The target is signal peptidase I from Hazenella coriacea, a member of the enzyme family that cuts signal peptides from exported proteins. The site combines a short helix and the loop after it, rich in aromatic side chains, with a nearby stretch of isoleucines and acidic residues.

Target sequence: MSPNLDDGEIVVMKKAQGVERGEIIFFRSENYNYIKRVIGLPGDRLDLKGGRVYLNGSLLEERYLGQLDQIEIESIHVPKDHLFVLGDDRLNSIDSRHFGFIPIKNVEGIILQ

The binder is a nanobody, starting from this sequence: EVQLVESGGGLVRAGGSLRLSCAASLRTSSFGGYVMGWFRQDPGKEREFVAAISGDGTITSYPDSVKGRFTISKDNARNAVYLQMNNLKPEDTAVYYCAVMETLSRRAADVDYWGQGTQVTVSS

Numbering is sequential along each chain and follows no antibody scheme. None of these binders has been made or tested; structures and outcomes alike are computed.

At the start, the binder's CDR2 loop lies along target His98 to Phe101, CDR3 reaches target Ile71 to Ile73 and Arg97, and CDR1 touches target His98. Each variant is built on and compared with the baseline, the best design so far.

Is predicted binding increased, decreased or unchanged by G55S?

Result: Essentially unchanged, so the baseline stays. In CDR2, Ser55 keeps glycine's backbone hydrogen bond with target His98 and adds bonds to target Glu30 and the His98 backbone. However, neighbouring binder Asp56 loses its bonds to target Phe99 and Phe101, so gains and losses may cancel.

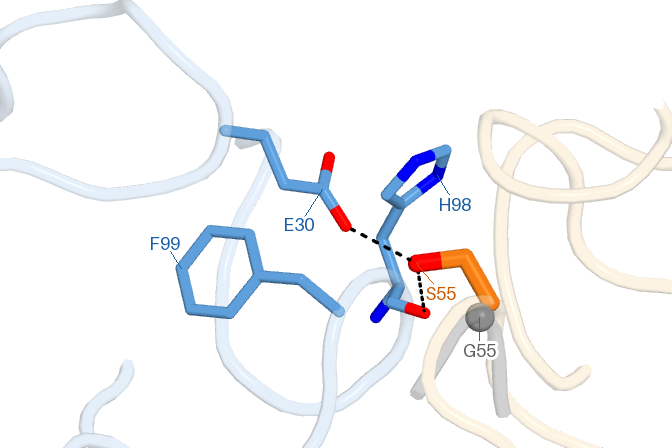
G55S beside target Glu30, His98 and Phe99, with the old side chain gray, the new one orange and target residues blue. Each close-up shows one of several predicted models, with close polar atoms joined by dashes; only those that persist from model to model count as bonds in the text.

Is modelled binding tighter or looser after V35A/T58S?

Result: Looser. Val35 in CDR1 rests against target His98, which the shorter alanine hardly reaches. In CDR2, Ser58 meets target Phe101 as threonine does. Lost packing around the histidine is the likelier cause, though neither mutation is tried alone.

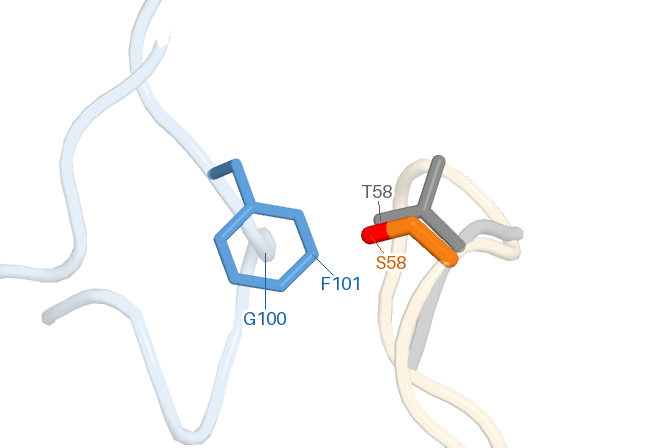
T58S beside target Gly100 and Phe101.

Is the V35S/I59H/T103S variant expected to be a better binder than the baseline?

Result: No, a far poorer one, with no reliable bound arrangement. In the baseline, binder Val35 touches target His98, binder Thr103 touches target Ile71, and binder Ile59 sits among target Ile76, Phe84, Gly100 and Phe101. Making all three more polar plausibly strips away hydrophobic packing.

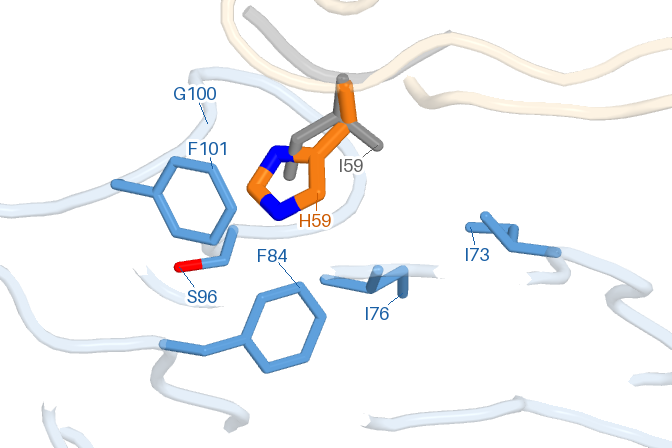
I59H superposed on the baseline complex, near target Ile76, Phe84 and Phe101.

Can D56N be made without losing predicted binding?

Result: Yes, binding should improve, and this becomes the baseline. In CDR2, Asn56 keeps aspartate's contacts with target Phe99, Gly100 and Phe101 and adds a hydrogen bond to the Phe99 backbone. Unlike a carboxylate, an amide can donate to a backbone carbonyl, which may explain the gain. Binder Thr58 also gains a bond to the target Phe101 backbone. Target Glu74 switches its salt bridge from binder Lys67 to Arg106 and no longer lies near the like charge of binder Asp64.

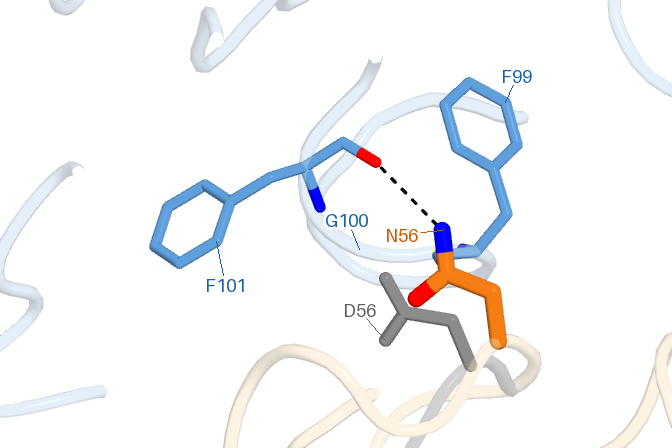
D56N beside target Phe99, Gly100 and Phe101.

Does N56L/T103V/L104F improve computed binding?

Result: No, it falls sharply, and the binder cannot be placed with confidence. Leucine cannot supply the side-chain hydrogen bonds of binder Asn56. In CDR3, phenylalanine may fit poorly where Leu104 lies against target Ile73 and Arg97. The share of each mutation is unresolved.

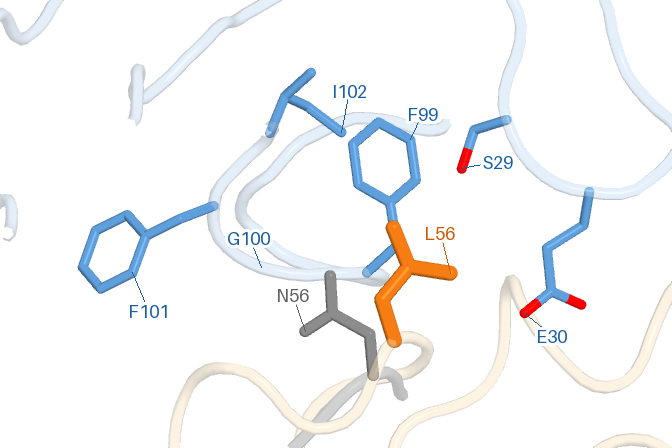
N56L near target Glu30, Phe99, Gly100 and Phe101.

Does S54F/L104V/R106K leave predicted binding increased, decreased or unchanged?

Result: Greatly decreased, with no dependable model of the complex. Ser54 in CDR2 only grazes target His98 to Gly100, but may have no room for a ring. Valine shortens binder Leu104, while lysine retains the charge that binder Arg106 offers target Glu74. Crowding and lost packing are both possible causes.

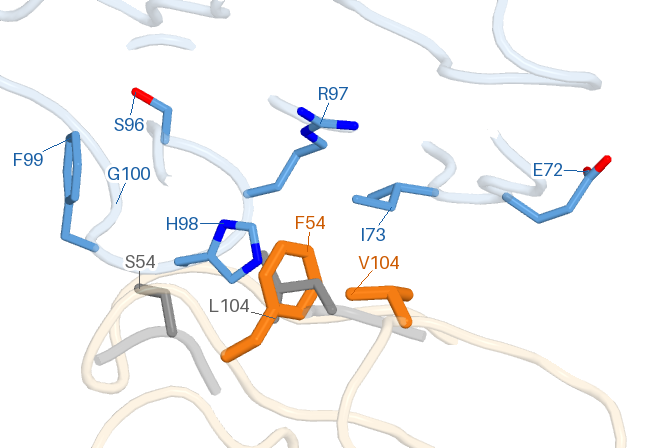
L104V and S54F near target Ile73, Arg97, His98 and Phe99.

Should binding be tighter or looser in the model after G55R/N56D/T58S?

Result: Looser. Binder Arg55 gains a salt bridge with target Glu30 and leans on target His98 and Phe99, while binder Ser58 preserves threonine's contacts. But binder Asp56 nearly loses touch with target Phe99 to Phe101, and binder Glu102 loses its backbone bond to target His98. The new ion pair apparently cannot repay the lost hydrogen bonds.

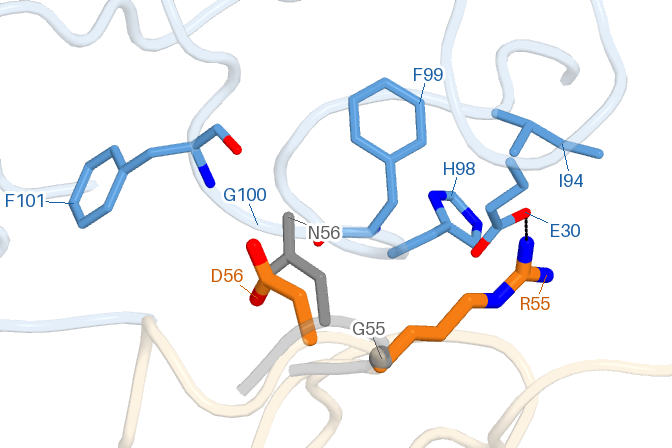
N56D and G55R near target Glu30 and His98 to Phe101.

Would E102R/T103I/R106K give a better predicted binder than the baseline?

Result: Yes, and all three CDR3 mutations carry forward. Where binder Thr103 touches only target Ile71, isoleucine also reaches Arg97 and His98. Binder Lys106 keeps the salt bridge with target Glu74 and adds contact with Glu72, and binder Arg102 keeps the backbone bond to target His98. Broader packing and a more positive charge beside an acidic stretch may both contribute.

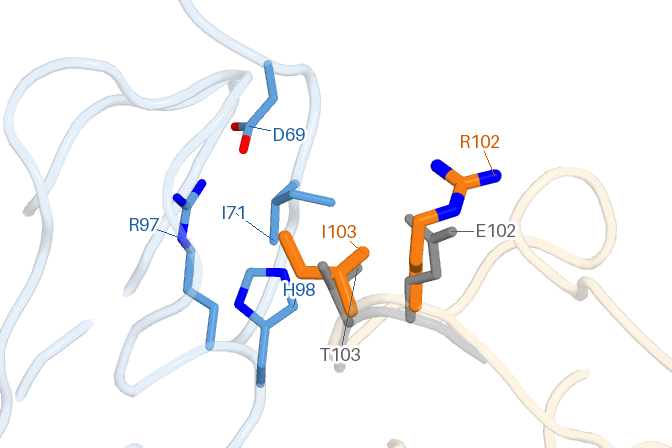
T103I and E102R beside target Asp69, Ile71, Arg97 and His98.

Can S54L be introduced at no expected cost to binding?

Result: No, binding likely drops steeply, and no convincing pose emerges. Binder Ser54 makes little contact with target His98 to Gly100, yet replacing it alone is enough. It probably occupies a gap too narrow for leucine.

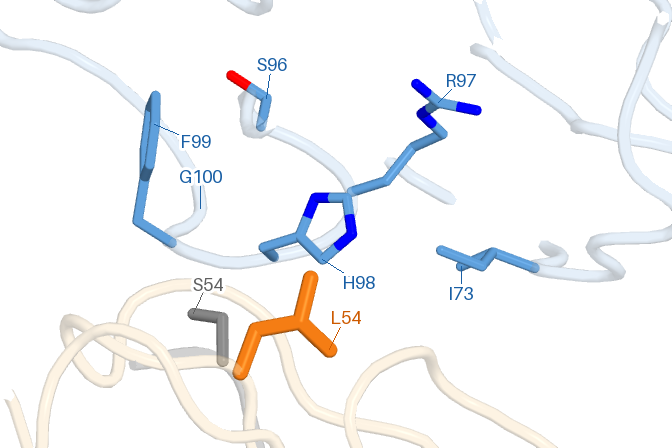
S54L near target Ile73 and Ser96 to Gly100.

Does D110I make the binder hold the target better in the model?

Result: No, much worse, and its placement becomes uncertain. Asp110 in CDR3 only brushes target Ile71, so the contacts do not explain the loss. The aspartate might help shape its own loop.

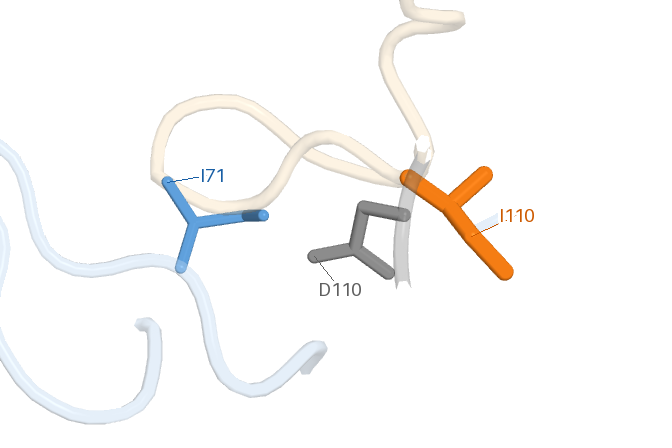
D110I superposed on the baseline complex, near target Ile71.

Is computed binding increased, decreased or unchanged with S29E/T58P/I59S?

Result: Strongly decreased, and the binder sits differently. Binder position 59 leaves target Phe84, Gly100 and Phe101 for His98, and binder Pro58 loses threonine's hold on target Phe101. Position 29 in CDR1 has no lasting contact before or after. Serine's small polar side chain and proline's constrained backbone may together unseat CDR2.

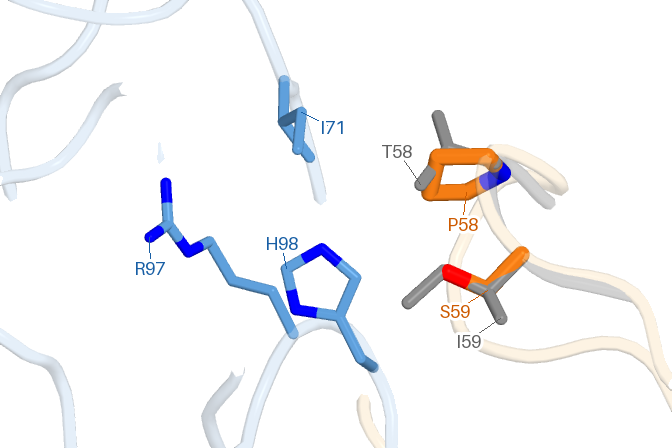
I59S and T58P near target Ile71, Arg97 and His98, with the baseline binder superposed on the variant.

Tighter or looser predicted binding after L104F?

Result: Much looser. Binder Phe104 still touches target Ile73 but loses leucine's packing and backbone hydrogen bond with target Arg97. Binder Ile103 also loses that arginine. Leucine and phenylalanine are both hydrophobic, so shape seems to decide the matter.

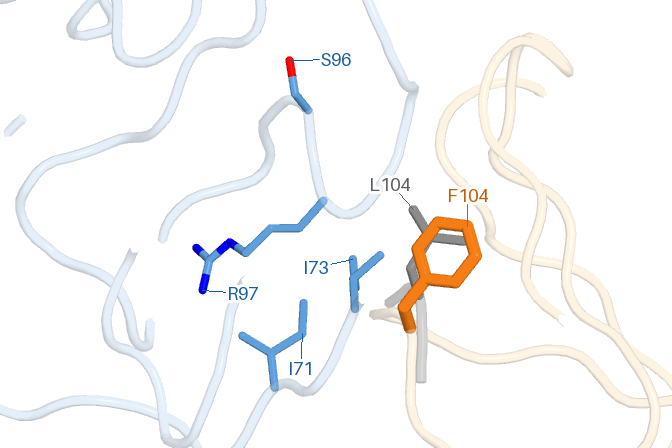
L104F beside target Ile71, Ile73, Ser96 and Arg97.

Is the T58R variant modelled as a better binder than the baseline?

Result: No, a far poorer one, lacking a trustworthy pose. Binder Thr58 lies against target Phe101 and hydrogen-bonds to its backbone. Such a close approach probably suits a short hydroxyl side chain better than a long, charged one.

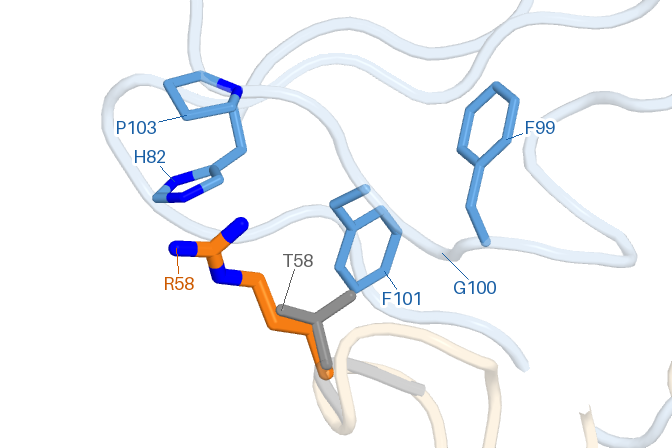
T58R near target His82, Phe101 and Pro103.

Can S54I be adopted without a predicted loss of binding?

Result: No, a large loss is expected, with no well-defined complex. Isoleucine fares like leucine in place of binder Ser54, supporting the inference that the space beside target His98 to Gly100 cannot take a bulky hydrophobic group.

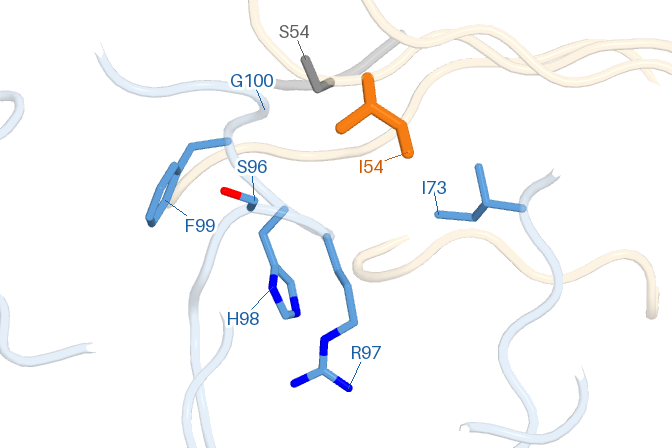
S54I near target Ile73 and Ser96 to Gly100.

Does S29G/T58S raise predicted binding?

Result: Yes, and both mutations join the baseline. Binder Ser58 keeps threonine's packing and hydrogen bond with target Phe101, and binder position 29 still makes no steady contact, so the contacts do not account for the gain. Glycine might let CDR1 relax, but neither mutation is isolated. T58S also appears in two earlier, poorer variants, which shows why a mutation cannot be judged by its group alone.

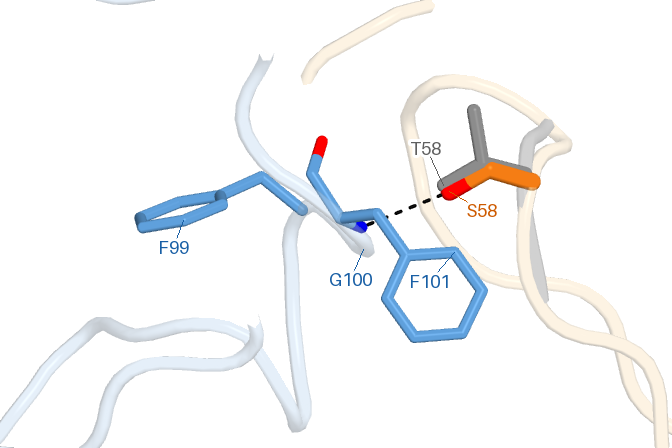
T58S beside target Phe99, Gly100 and Phe101.

Is expected binding increased, decreased or unchanged by S30F/R102Y/I103N?

Result: Greatly decreased, leaving no credible bound structure. In the current baseline, binder Arg102 forms a salt bridge with target Asp69, which tyrosine cannot make. Asparagine puts a polar group where binder Ile103 meets target Ile71, Arg97 and His98, and phenylalanine enlarges binder Ser30, which skims target Glu30. Any of these could contribute.

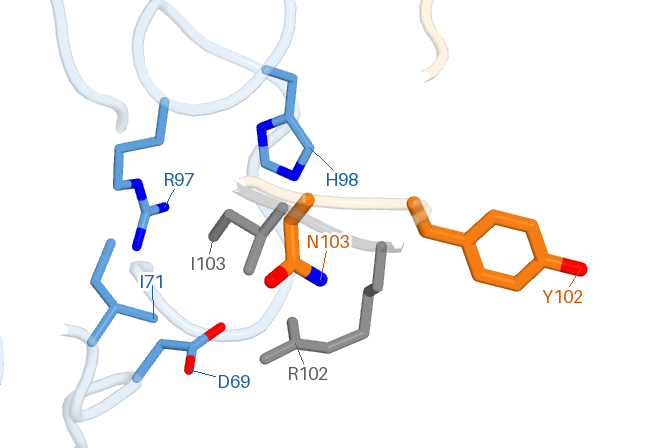
R102Y and I103N superposed on the baseline complex, near target Asp69, Ile71, Arg97 and His98.

Is the computed interaction tighter or looser after R102L?

Result: Much looser. Binder Leu102 retains the backbone bond to target His98 but gives up the salt bridge with target Asp69, and binder Asn56 loses contact with target Gly100. This single mutation suggests that the positive side chain matters here.

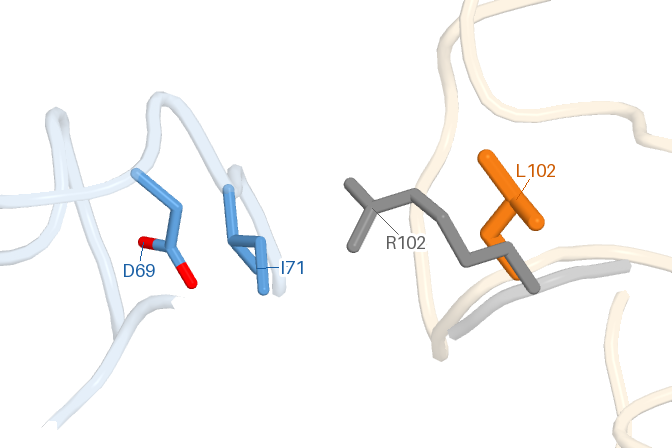
R102L beside target Asp69 and Ile71.

Is the G29F variant predicted to bind better than the baseline?

Result: No, far more poorly. Neither glycine nor phenylalanine at binder position 29 touches the target consistently, yet the salt bridge between binder Arg102 and target Asp69 disappears. Bulk in CDR1 may act indirectly by disturbing CDR3.

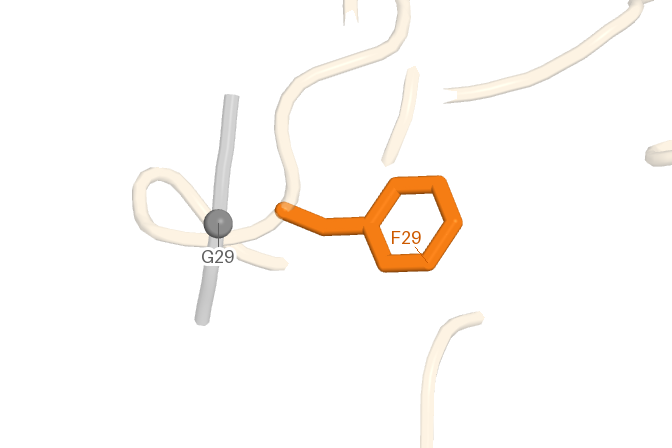
G29F with the baseline binder superposed on the variant and no target residue near enough to draw.

The best design overall is the baseline reached with S29G/T58S. It carries S29G/D56N/T58S/E102R/T103I/R106K, has a confidently modelled interface and is predicted to bind far better than the start.

Final sequence: EVQLVESGGGLVRAGGSLRLSCAASLRTGSFGGYVMGWFRQDPGKEREFVAAISGNGSITSYPDSVKGRFTISKDNARNAVYLQMNNLKPEDTAVYYCAVMRILSKRAADVDYWGQGTQVTVSS

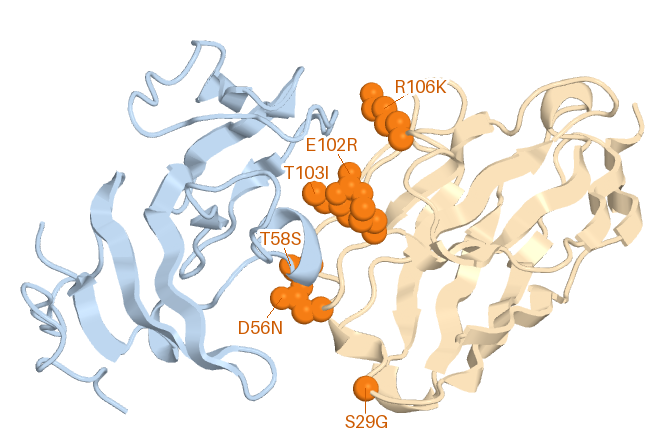
The whole final complex, with the target pale blue, the binder pale orange and side chains that differ from the start as orange spheres.

Against this target, the predictions favor a CDR2 that hydrogen-bonds to the backbone of target His98 to Phe101, using the main chain at binder position 55, asparagine at 56 and a small hydroxyl side chain at 58. They favor aliphatic packing around those bonds: binder Val35 on target His98, binder Ile59 on target Phe84 and Phe101, binder Ile103 on target Ile71, and binder Leu104 on target Ile73 and Arg97. Of these four positions, only 104 is tested alone. Positive side chains at binder positions 102 and 106 suit target Asp69 and Glu74, with the clearest evidence for Arg102.

The predictions disfavor bulk at binder positions 29, 54 and 58, phenylalanine at 104, and hydrophobic replacements for Arg102 or Asp110. Combinations that make 35, 59 or 103 smaller or more polar also fare badly. Scant contact with the target does not make a position free to change: the models favor keeping binder Gly29, Ser54 and Asp110.